Interviewer: The target is a HEAT-repeat lyase from Burkholderiales, possibly just one domain of it: MQEADNSKIRDLLWLNLQESEDDVRGEALMGLAFRKDKRIIPVLLELLDDDCRIFELNAAESIASPLLLERLNTIEKSVAGDDSIDSYWYRCLVDAIAKCSHTHIQEQPSLLGT

The starting antibody Fv is: VH: EVQLVESGGGLVQPGKSLKLSCEASGFDFSLHSMHWVRQAPGRGLESVAYINSYGDRTKYADAVKGRFTVSRDNAKNLLFLQMNILKSEDTAMYYCARLDLDSAYWGQGTMVTVSS VL: DIQMTQSPSSLPASLGDRVTINCQASQDIGEFLNWYQQKPGKAPKLLIYYADSLEDGVPSRFSGSGSGRDSSFTISSLESEDIGSYYCQQTLNSFTTFGPGTKLEIK

Predicted starting complex, target first:
Amino acid sequence: MQEADNSKIRDLLWLNLQESEDDVRGEALMGLAFRKDKRIIPVLLELLDDDCRIFELNAAESIASPLLLERLNTIEKSVAGDDSIDSYWYRCLVDAIAKCSHTHIQEQPSLLGT
Amino acid sequence: EVQLVESGGGLVQPGKSLKLSCEASGFDFSLHSMHWVRQAPGRGLESVAYINSYGDRTKYADAVKGRFTVSRDNAKNLLFLQMNILKSEDTAMYYCARLDLDSAYWGQGTMVTVSS
Amino acid sequence: DIQMTQSPSSLPASLGDRVTINCQASQDIGEFLNWYQQKPGKAPKLLIYYADSLEDGVPSRFSGSGSGRDSSFTISSLESEDIGSYYCQQTLNSFTTFGPGTKLEIK
């Protein structure tokens, strides 16, 4: 089923995520992120750092979980003002922060009426 | 079938060292993060050490940092815990564990007793 | 590290009772929380993963719920084989941590 997200597709992507260091693992991570598979959130917390790949940042943007915000903000603070950081990589980081922050704001309870 | 078998426990004096081993079988060891978890007699579970599948990332409980070292040999399916400068509060059953998000596998444990 | 607490620490209960154990995390962990049962002299056994999913072979009288910082574990009707200690575990961080445990006793 080309258009369907189902447990077999997600299980195959999960297996590929565990078996490879290369572009196959990155594609598996992105495939799981597009399908909103929350199992990748702990994986992203392990992989995200100031030297991680674009795959990790794009997956963080796609899964858009507020659970990633503290890690992403810490990375941003550690690289702020560092001219050696690739500008596209930094933009991906900022986009991930923005998406995770937008989800966090929408999940916050209203303060009106208290 | 997943099996984890710890060894190397025993009675040791304070300040001495001990190295625990765990032999893994029934799964591809090189694809999984591994954990050491201890339990003092009559007490709760306490995570001691974590090591990722490649062995290049490790984490430790504050109580053992600088004294304990986790390592792995993926070619031999072995997990290790080097315990230096042992203290009486390190007395516990030590479990080798594979702790996935949705499954868990534990060894039988090996007892370490630190006593004069 | 993510600190975990549990309440109560000891829980005497009668057969057939509904039993609830609570767990709190020091930060938001979403649904990344598991529950274990440990019987004396045995390694822990996973009962519940992702806060509310039953491990295969676990009786349906066991259930879990919660998200964020607060989670709970329930036995709908206590049986004698349910005696033991129960631990919550956060699975968000690779350095996983456990609650201090709840000893469940038949009174």

How does it sit?

Designer: Every structure and binding outcome here is computed, not measured. Numbering runs sequentially along each chain; H: and L: mark the heavy and light chains, and target residues have no prefix.

L:Phe32, L:Leu92 and H:Leu101 cover a helical patch comprising Lys38, Arg39, Ile41, Pro42, Leu45 and Leu67. H:Tyr50, H:Arg57, H:Lys59 and L:Ser94 make polar contacts with Glu46.

Interviewer: What happens with H:p.Tyr54Phe and L:p.Asn93Leu?

Designer: H:Tyr54 in CDR-H2 grazes Ser20 and Arg25; L:Asn93 in CDR-L3 has no stable contact. Predicted binding is improved, making this variant the parent. H:Phe54 finds no lasting partner, but L:Leu93 rests against Leu45, plausibly burying more hydrophobic surface.

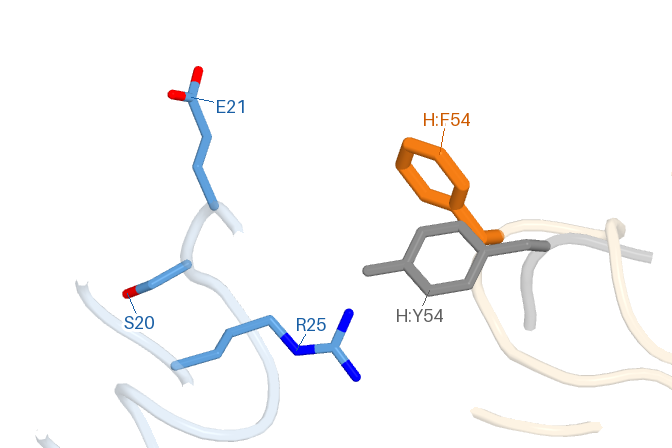
H:p.Tyr54Phe near Ser20, Glu21 and Arg25, with the old side chain gray, the new orange and target residues blue. The close-ups each come from a single predicted structure, whose polar contacts are dashed; only those that persist from model to model count as bonds in the text.

Interviewer: And L:p.Glu31Asp with L:p.Phe95Pro?

Designer: L:Glu31 in CDR-L1 forms a salt bridge with Lys38; L:Phe95 makes no regular contact. This variant is more likely to bind, by the model, and becomes the parent. L:Asp31 keeps the bridge and L:Pro95 stays off the target. Elsewhere, H:Leu31 gains Leu15, H:Ser53 hydrogen-bonds to Gln18 and H:Phe54 meets Ser20, suggesting that the pair reseats the antibody.

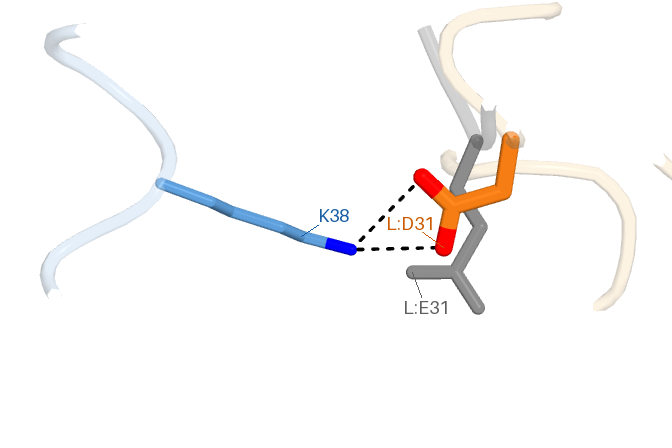
L:p.Glu31Asp beside Lys38.

Interviewer: What about L:p.Gln27Met and L:p.Asp28Ser?

Designer: L:Gln27 brushes Glu70, and L:Asp28 lies against Leu67. Predicted binding is essentially unchanged, so the parent stays. Methionine likewise only brushes Glu70, and serine hardly reaches Leu67; these edge contacts seem to matter little.

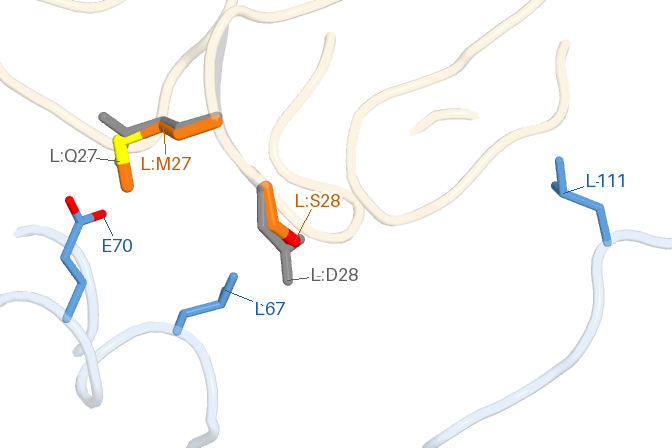
L:p.Asp28Ser and L:p.Gln27Met near Leu67 and Glu70.

Interviewer: How do L:p.Asp31Ile and L:p.Leu93Arg fare?

Designer: They replace the partners of Lys38 and Leu45, respectively. Predicted binding is sharply reduced. Isoleucine loses the salt bridge. Arginine still touches Leu45 and pairs with Glu70, but approaches the similarly charged Arg71. Heavy-chain contacts with Leu15, Gln18 and Leu47 also disappear. Either the lost bridge or repulsion could contribute.

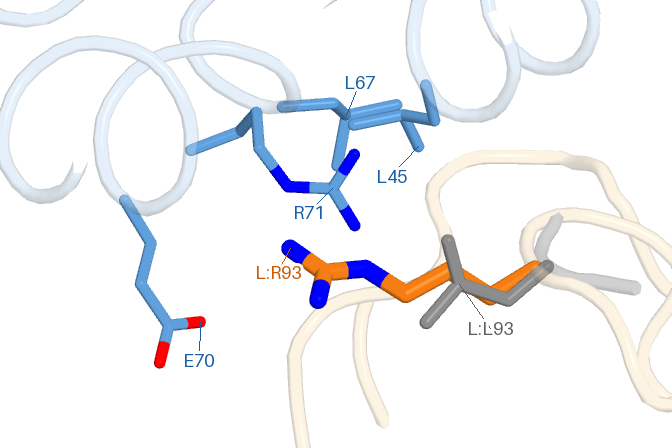
L:p.Leu93Arg among Leu45, Leu67, Glu70 and Arg71.

Interviewer: And H:p.Phe54Trp with L:p.Gly30Asp?

Designer: H:Phe54 rests on Ser20, while L:Gly30 skims Leu67. The model finds binding about as likely, and the parent is kept. Tryptophan retains Ser20 and aspartate leans on Leu67, but H:Leu31 loses Leu15. The extra bulk apparently brings no net gain.

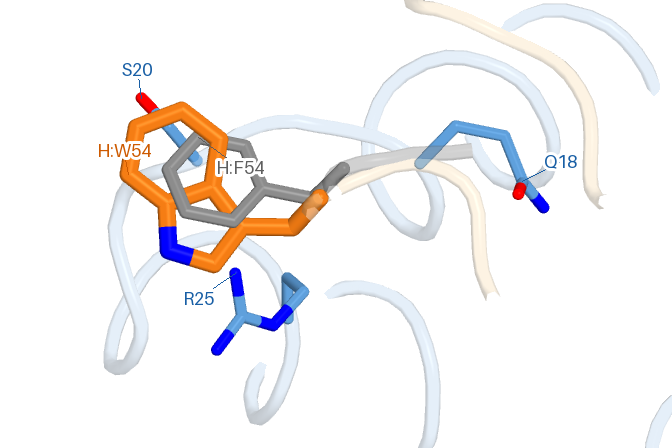
H:p.Phe54Trp near Gln18, Ser20 and Arg25.

Interviewer: What of H:p.Phe54Tyr plus L:p.Ser94Thr?

Designer: H:Phe54 touches Ser20; in this parent, L:Ser94 has no consistent partner. Predicted binding holds level, so neither is adopted. Tyrosine lets go of Ser20, threonine just reaches Glu46, and H:Leu31 again loses Leu15. That suggests the earlier gain owes more to L:Leu93 than to H:Phe54.

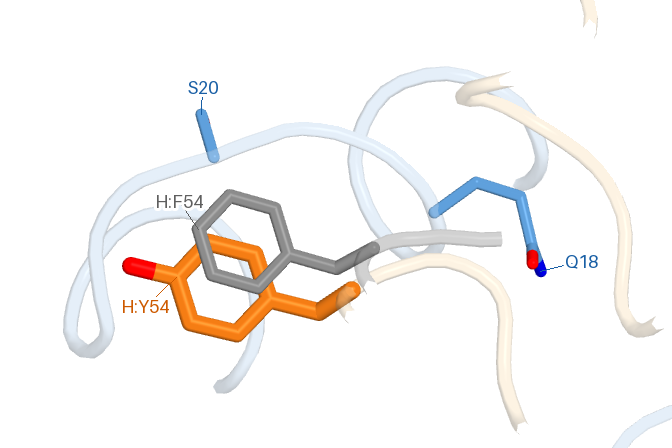
H:p.Phe54Tyr beside Gln18 and Ser20.

Interviewer: How about H:p.Leu101Phe and L:p.Leu92Phe?

Designer: H:Leu101 in CDR-H3 covers Arg39 and Pro42, and L:Leu92 covers Leu45. Predicted binding is about the same, leaving the parent in place. H:Phe101 keeps only Arg39, while L:Phe92 spans Leu45 and Leu67. L:Asp28 loses Leu67 and L:Asp31 its salt bridge, so gains and losses may cancel.

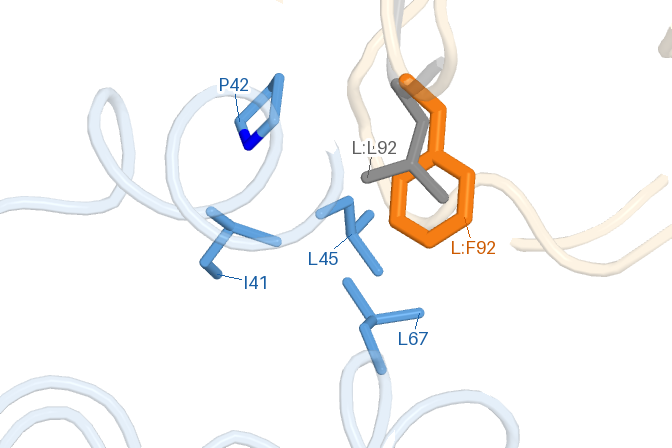
L:p.Leu92Phe beside Ile41, Pro42, Leu45 and Leu67.

Interviewer: What follows from H:p.Ser53Leu with L:p.Phe32Gln?

Designer: H:Ser53 hydrogen-bonds to Gln18, including its backbone; L:Phe32 nestles among Lys38, Ile41, Pro42 and Leu67. The variant is far less likely to bind, by the model, which cannot place it reliably. Leucine's side chain cannot hydrogen-bond, and polar glutamine probably suits that greasy patch poorly, but their effects cannot be separated.

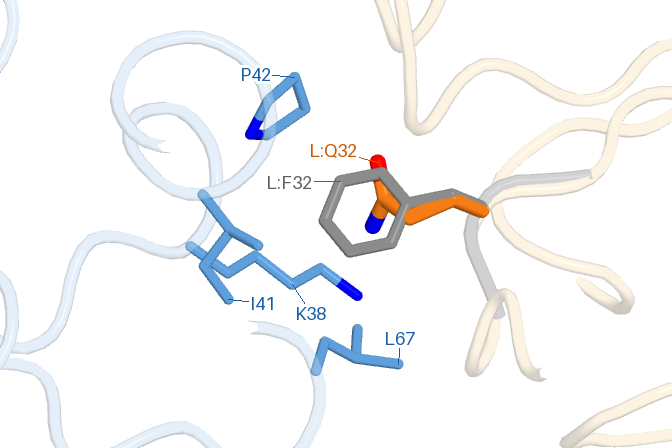
L:p.Phe32Gln overlaid on the parent's pose, with Lys38, Ile41, Pro42 and Leu67.

Interviewer: And H:p.Tyr50Lys with L:p.Thr91Tyr?

Designer: H:Tyr50 in CDR-H2 both presses against Glu46 and hydrogen-bonds to it; L:Thr91 grazes Pro42. Predicted binding is reduced. Lysine forms a salt bridge with Glu46, while L:Tyr91 still only grazes Pro42. Contacts with Leu15 and Leu47 vanish, along with the Lys38 bridge, perhaps because the fit shifts.

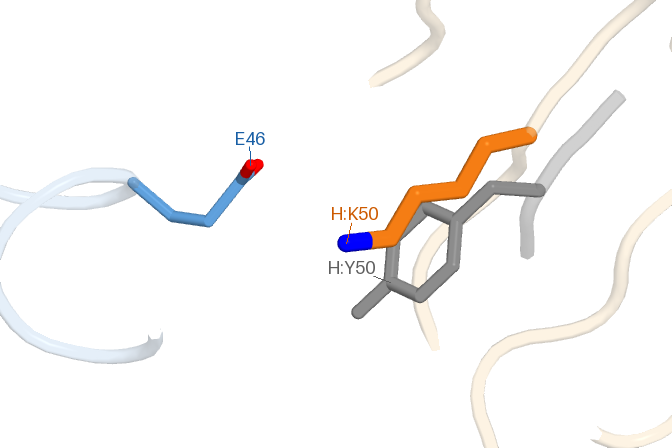
H:p.Tyr50Lys beside Glu46.

Interviewer: What do L:p.Phe32Leu and L:p.Leu92Ile do?

Designer: L:Phe32 spans Lys38, Ile41, Pro42 and Leu67, next to L:Leu92 on Leu45. Predicted binding is greatly reduced. L:Leu32 holds only Pro42. L:Ile92 reaches Ile41, Leu45 and Leu67, yet that seemingly cannot replace the broad aromatic ring.

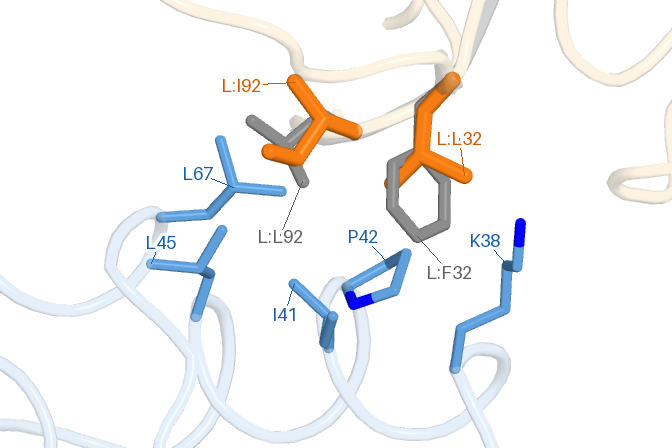
L:p.Phe32Leu and L:p.Leu92Ile with Lys38, Ile41, Pro42, Leu45 and Leu67.

Interviewer: And H:p.Asp56Gln alongside L:p.Asp28Tyr?

Designer: H:Asp56 lightly touches Arg25, and L:Asp28 rests on Leu67. By the model, this variant is less likely to bind. Glutamine skims Glu21 instead; tyrosine keeps Leu67 and adds a hydrogen bond to Gln108. These contacts do not explain the decline.

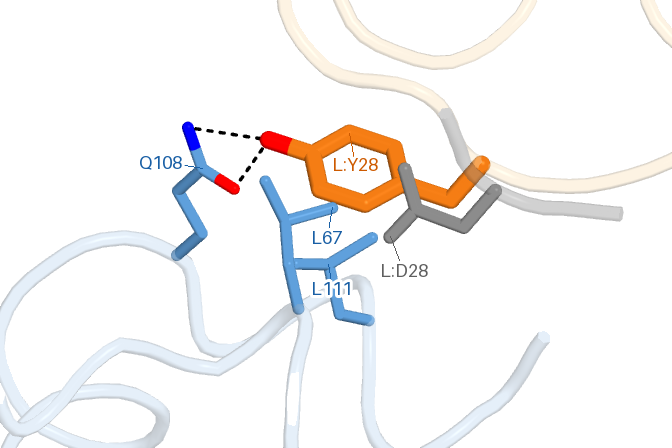
L:p.Asp28Tyr near Leu67, Gln108 and Leu111.

Interviewer: What about H:p.Tyr50Arg and H:p.Phe54Leu?

Designer: The outgoing rings contact Glu46 and Ser20, respectively. Predicted binding is effectively unchanged, and the parent stands. Arginine pairs with Glu46, and leucine keeps Ser20. Positive charge at H:50 thus seems tolerable, so charge alone is unlikely to explain the lysine variant's decline.

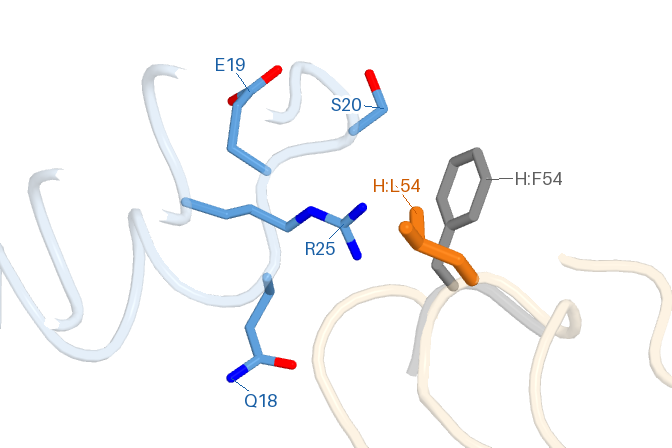
H:p.Phe54Leu near Gln18, Glu19, Ser20 and Arg25.

Interviewer: How does L:p.Phe32Leu combine with L:p.Leu93Asn?

Designer: L:Phe32 fills the patch around Ile41 and Pro42, and L:Leu93 covers Leu45. Binding becomes much less likely, by the model. L:Leu32 again retains just Pro42, and asparagine scarcely meets Leu45, probably leaving both hydrophobic spots poorly covered.

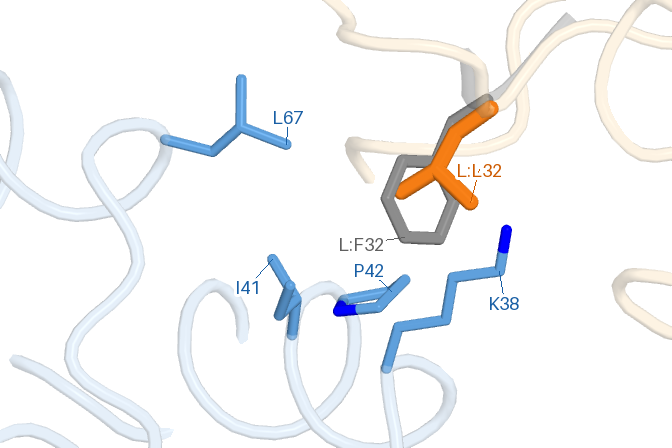
L:p.Phe32Leu with Lys38, Ile41, Pro42 and Leu67.

Interviewer: And L:p.Ile29Glu with L:p.Leu93Trp?

Designer: L:Ile29 brushes Leu67, while L:Leu93 lies on Leu45. Predicted binding is reduced. Both contacts persist, and L:Leu92 and L:Ser94 even gain some, so the interface offers no clear cause. Position L:29 usually points inward to support CDR-L1, where a charge might be disruptive.

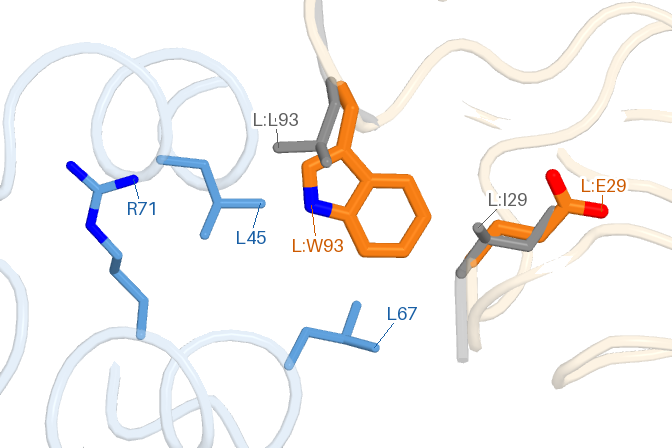
L:p.Leu93Trp and L:p.Ile29Glu near Leu45, Leu67 and Arg71.

Interviewer: What happens when L:p.Phe32Leu accompanies L:p.Tyr50Phe?

Designer: L:Phe32 and L:Tyr50, in CDR-L2, both touch Lys38, with L:Phe32 also covering Ile41, Pro42 and Leu67. The variant is less likely to bind, by the model. L:Phe50 keeps Lys38 and L:Asp31 settles against it, but L:Leu32 reaches only Ile41 and Pro42, and H:Arg57 loses Leu47. Declines with three different partners implicate the loss of L:Phe32, though it is never changed alone.

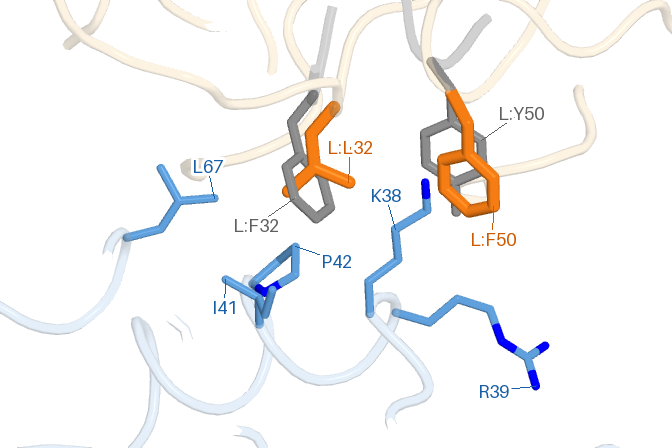
L:p.Phe32Leu and L:p.Tyr50Phe around Lys38, Ile41, Pro42 and Leu67.

Interviewer: And H:p.Ser53Asn with L:p.Ser94Val?

Designer: H:Ser53 hydrogen-bonds to Gln18, while L:Ser94 lacks a stable contact. Predicted binding is improved, and this becomes the parent. Asparagine preserves the bond to Gln18's backbone, valine sits against Glu46, and H:Phe54 gains Arg25. Closer packing may explain it, though neither substitution can be credited alone.

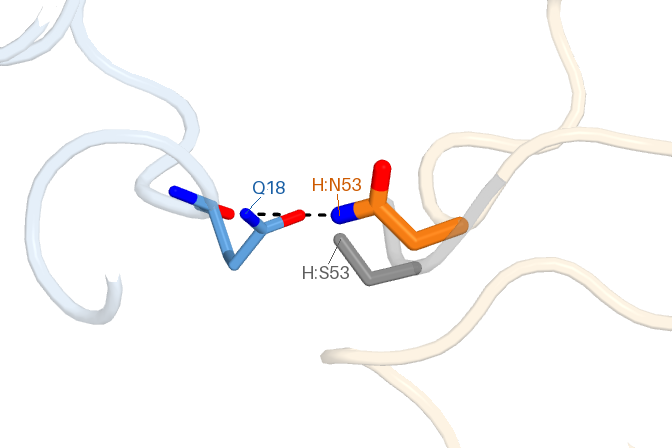
H:p.Ser53Asn beside Gln18.

Interviewer: Which design is best overall?

Designer: That one, carrying H:p.Ser53Asn, H:p.Tyr54Phe, L:p.Glu31Asp, L:p.Asn93Leu, L:p.Ser94Val and L:p.Phe95Pro. Its interface is confidently modelled, and it is far more likely to bind than the start, by the model.

Its sequence is: VH: EVQLVESGGGLVQPGKSLKLSCEASGFDFSLHSMHWVRQAPGRGLESVAYINNFGDRTKYADAVKGRFTVSRDNAKNLLFLQMNILKSEDTAMYYCARLDLDSAYWGQGTMVTVSS VL: DIQMTQSPSSLPASLGDRVTINCQASQDIGDFLNWYQQKPGKAPKLLIYYADSLEDGVPSRFSGSGSGRDSSFTISSLESEDIGSYYCQQTLLVPTTFGPGTKLEIK

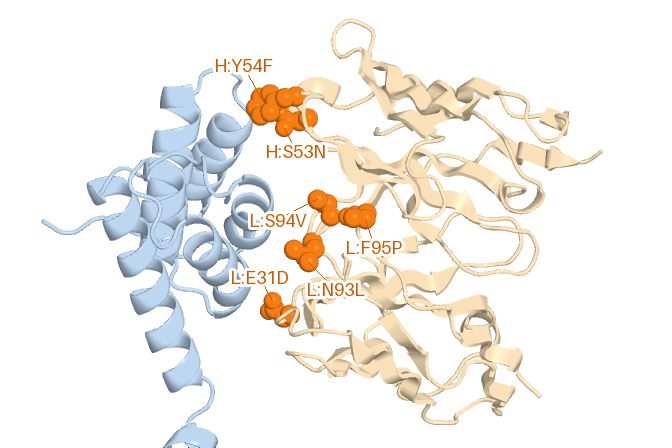
The final complex, with the target pale blue, the binder pale orange and side chains differing from the start as orange spheres.

Interviewer: So what does this target want from a binder?

Designer: The predictions favor hydrophobic cover over Ile41, Pro42, Leu45 and Leu67, above all phenylalanine at L:32, supported by leucines at L:92, L:93 and H:101. They favor an acid at L:31 facing Lys38, a small hydrogen-bonding side chain at H:53 for Gln18, and tyrosine or arginine at H:50 for Glu46, flanked by H:Arg57 and L:Val94. Position H:54 appears to accept several bulky residues.

Although every substitution comes paired, the predictions argue against shrinking L:Phe32, putting polar or charged residues at L:93, or adding charge at L:29. An extra salt bridge or hydrogen bond does not by itself ensure better predicted binding.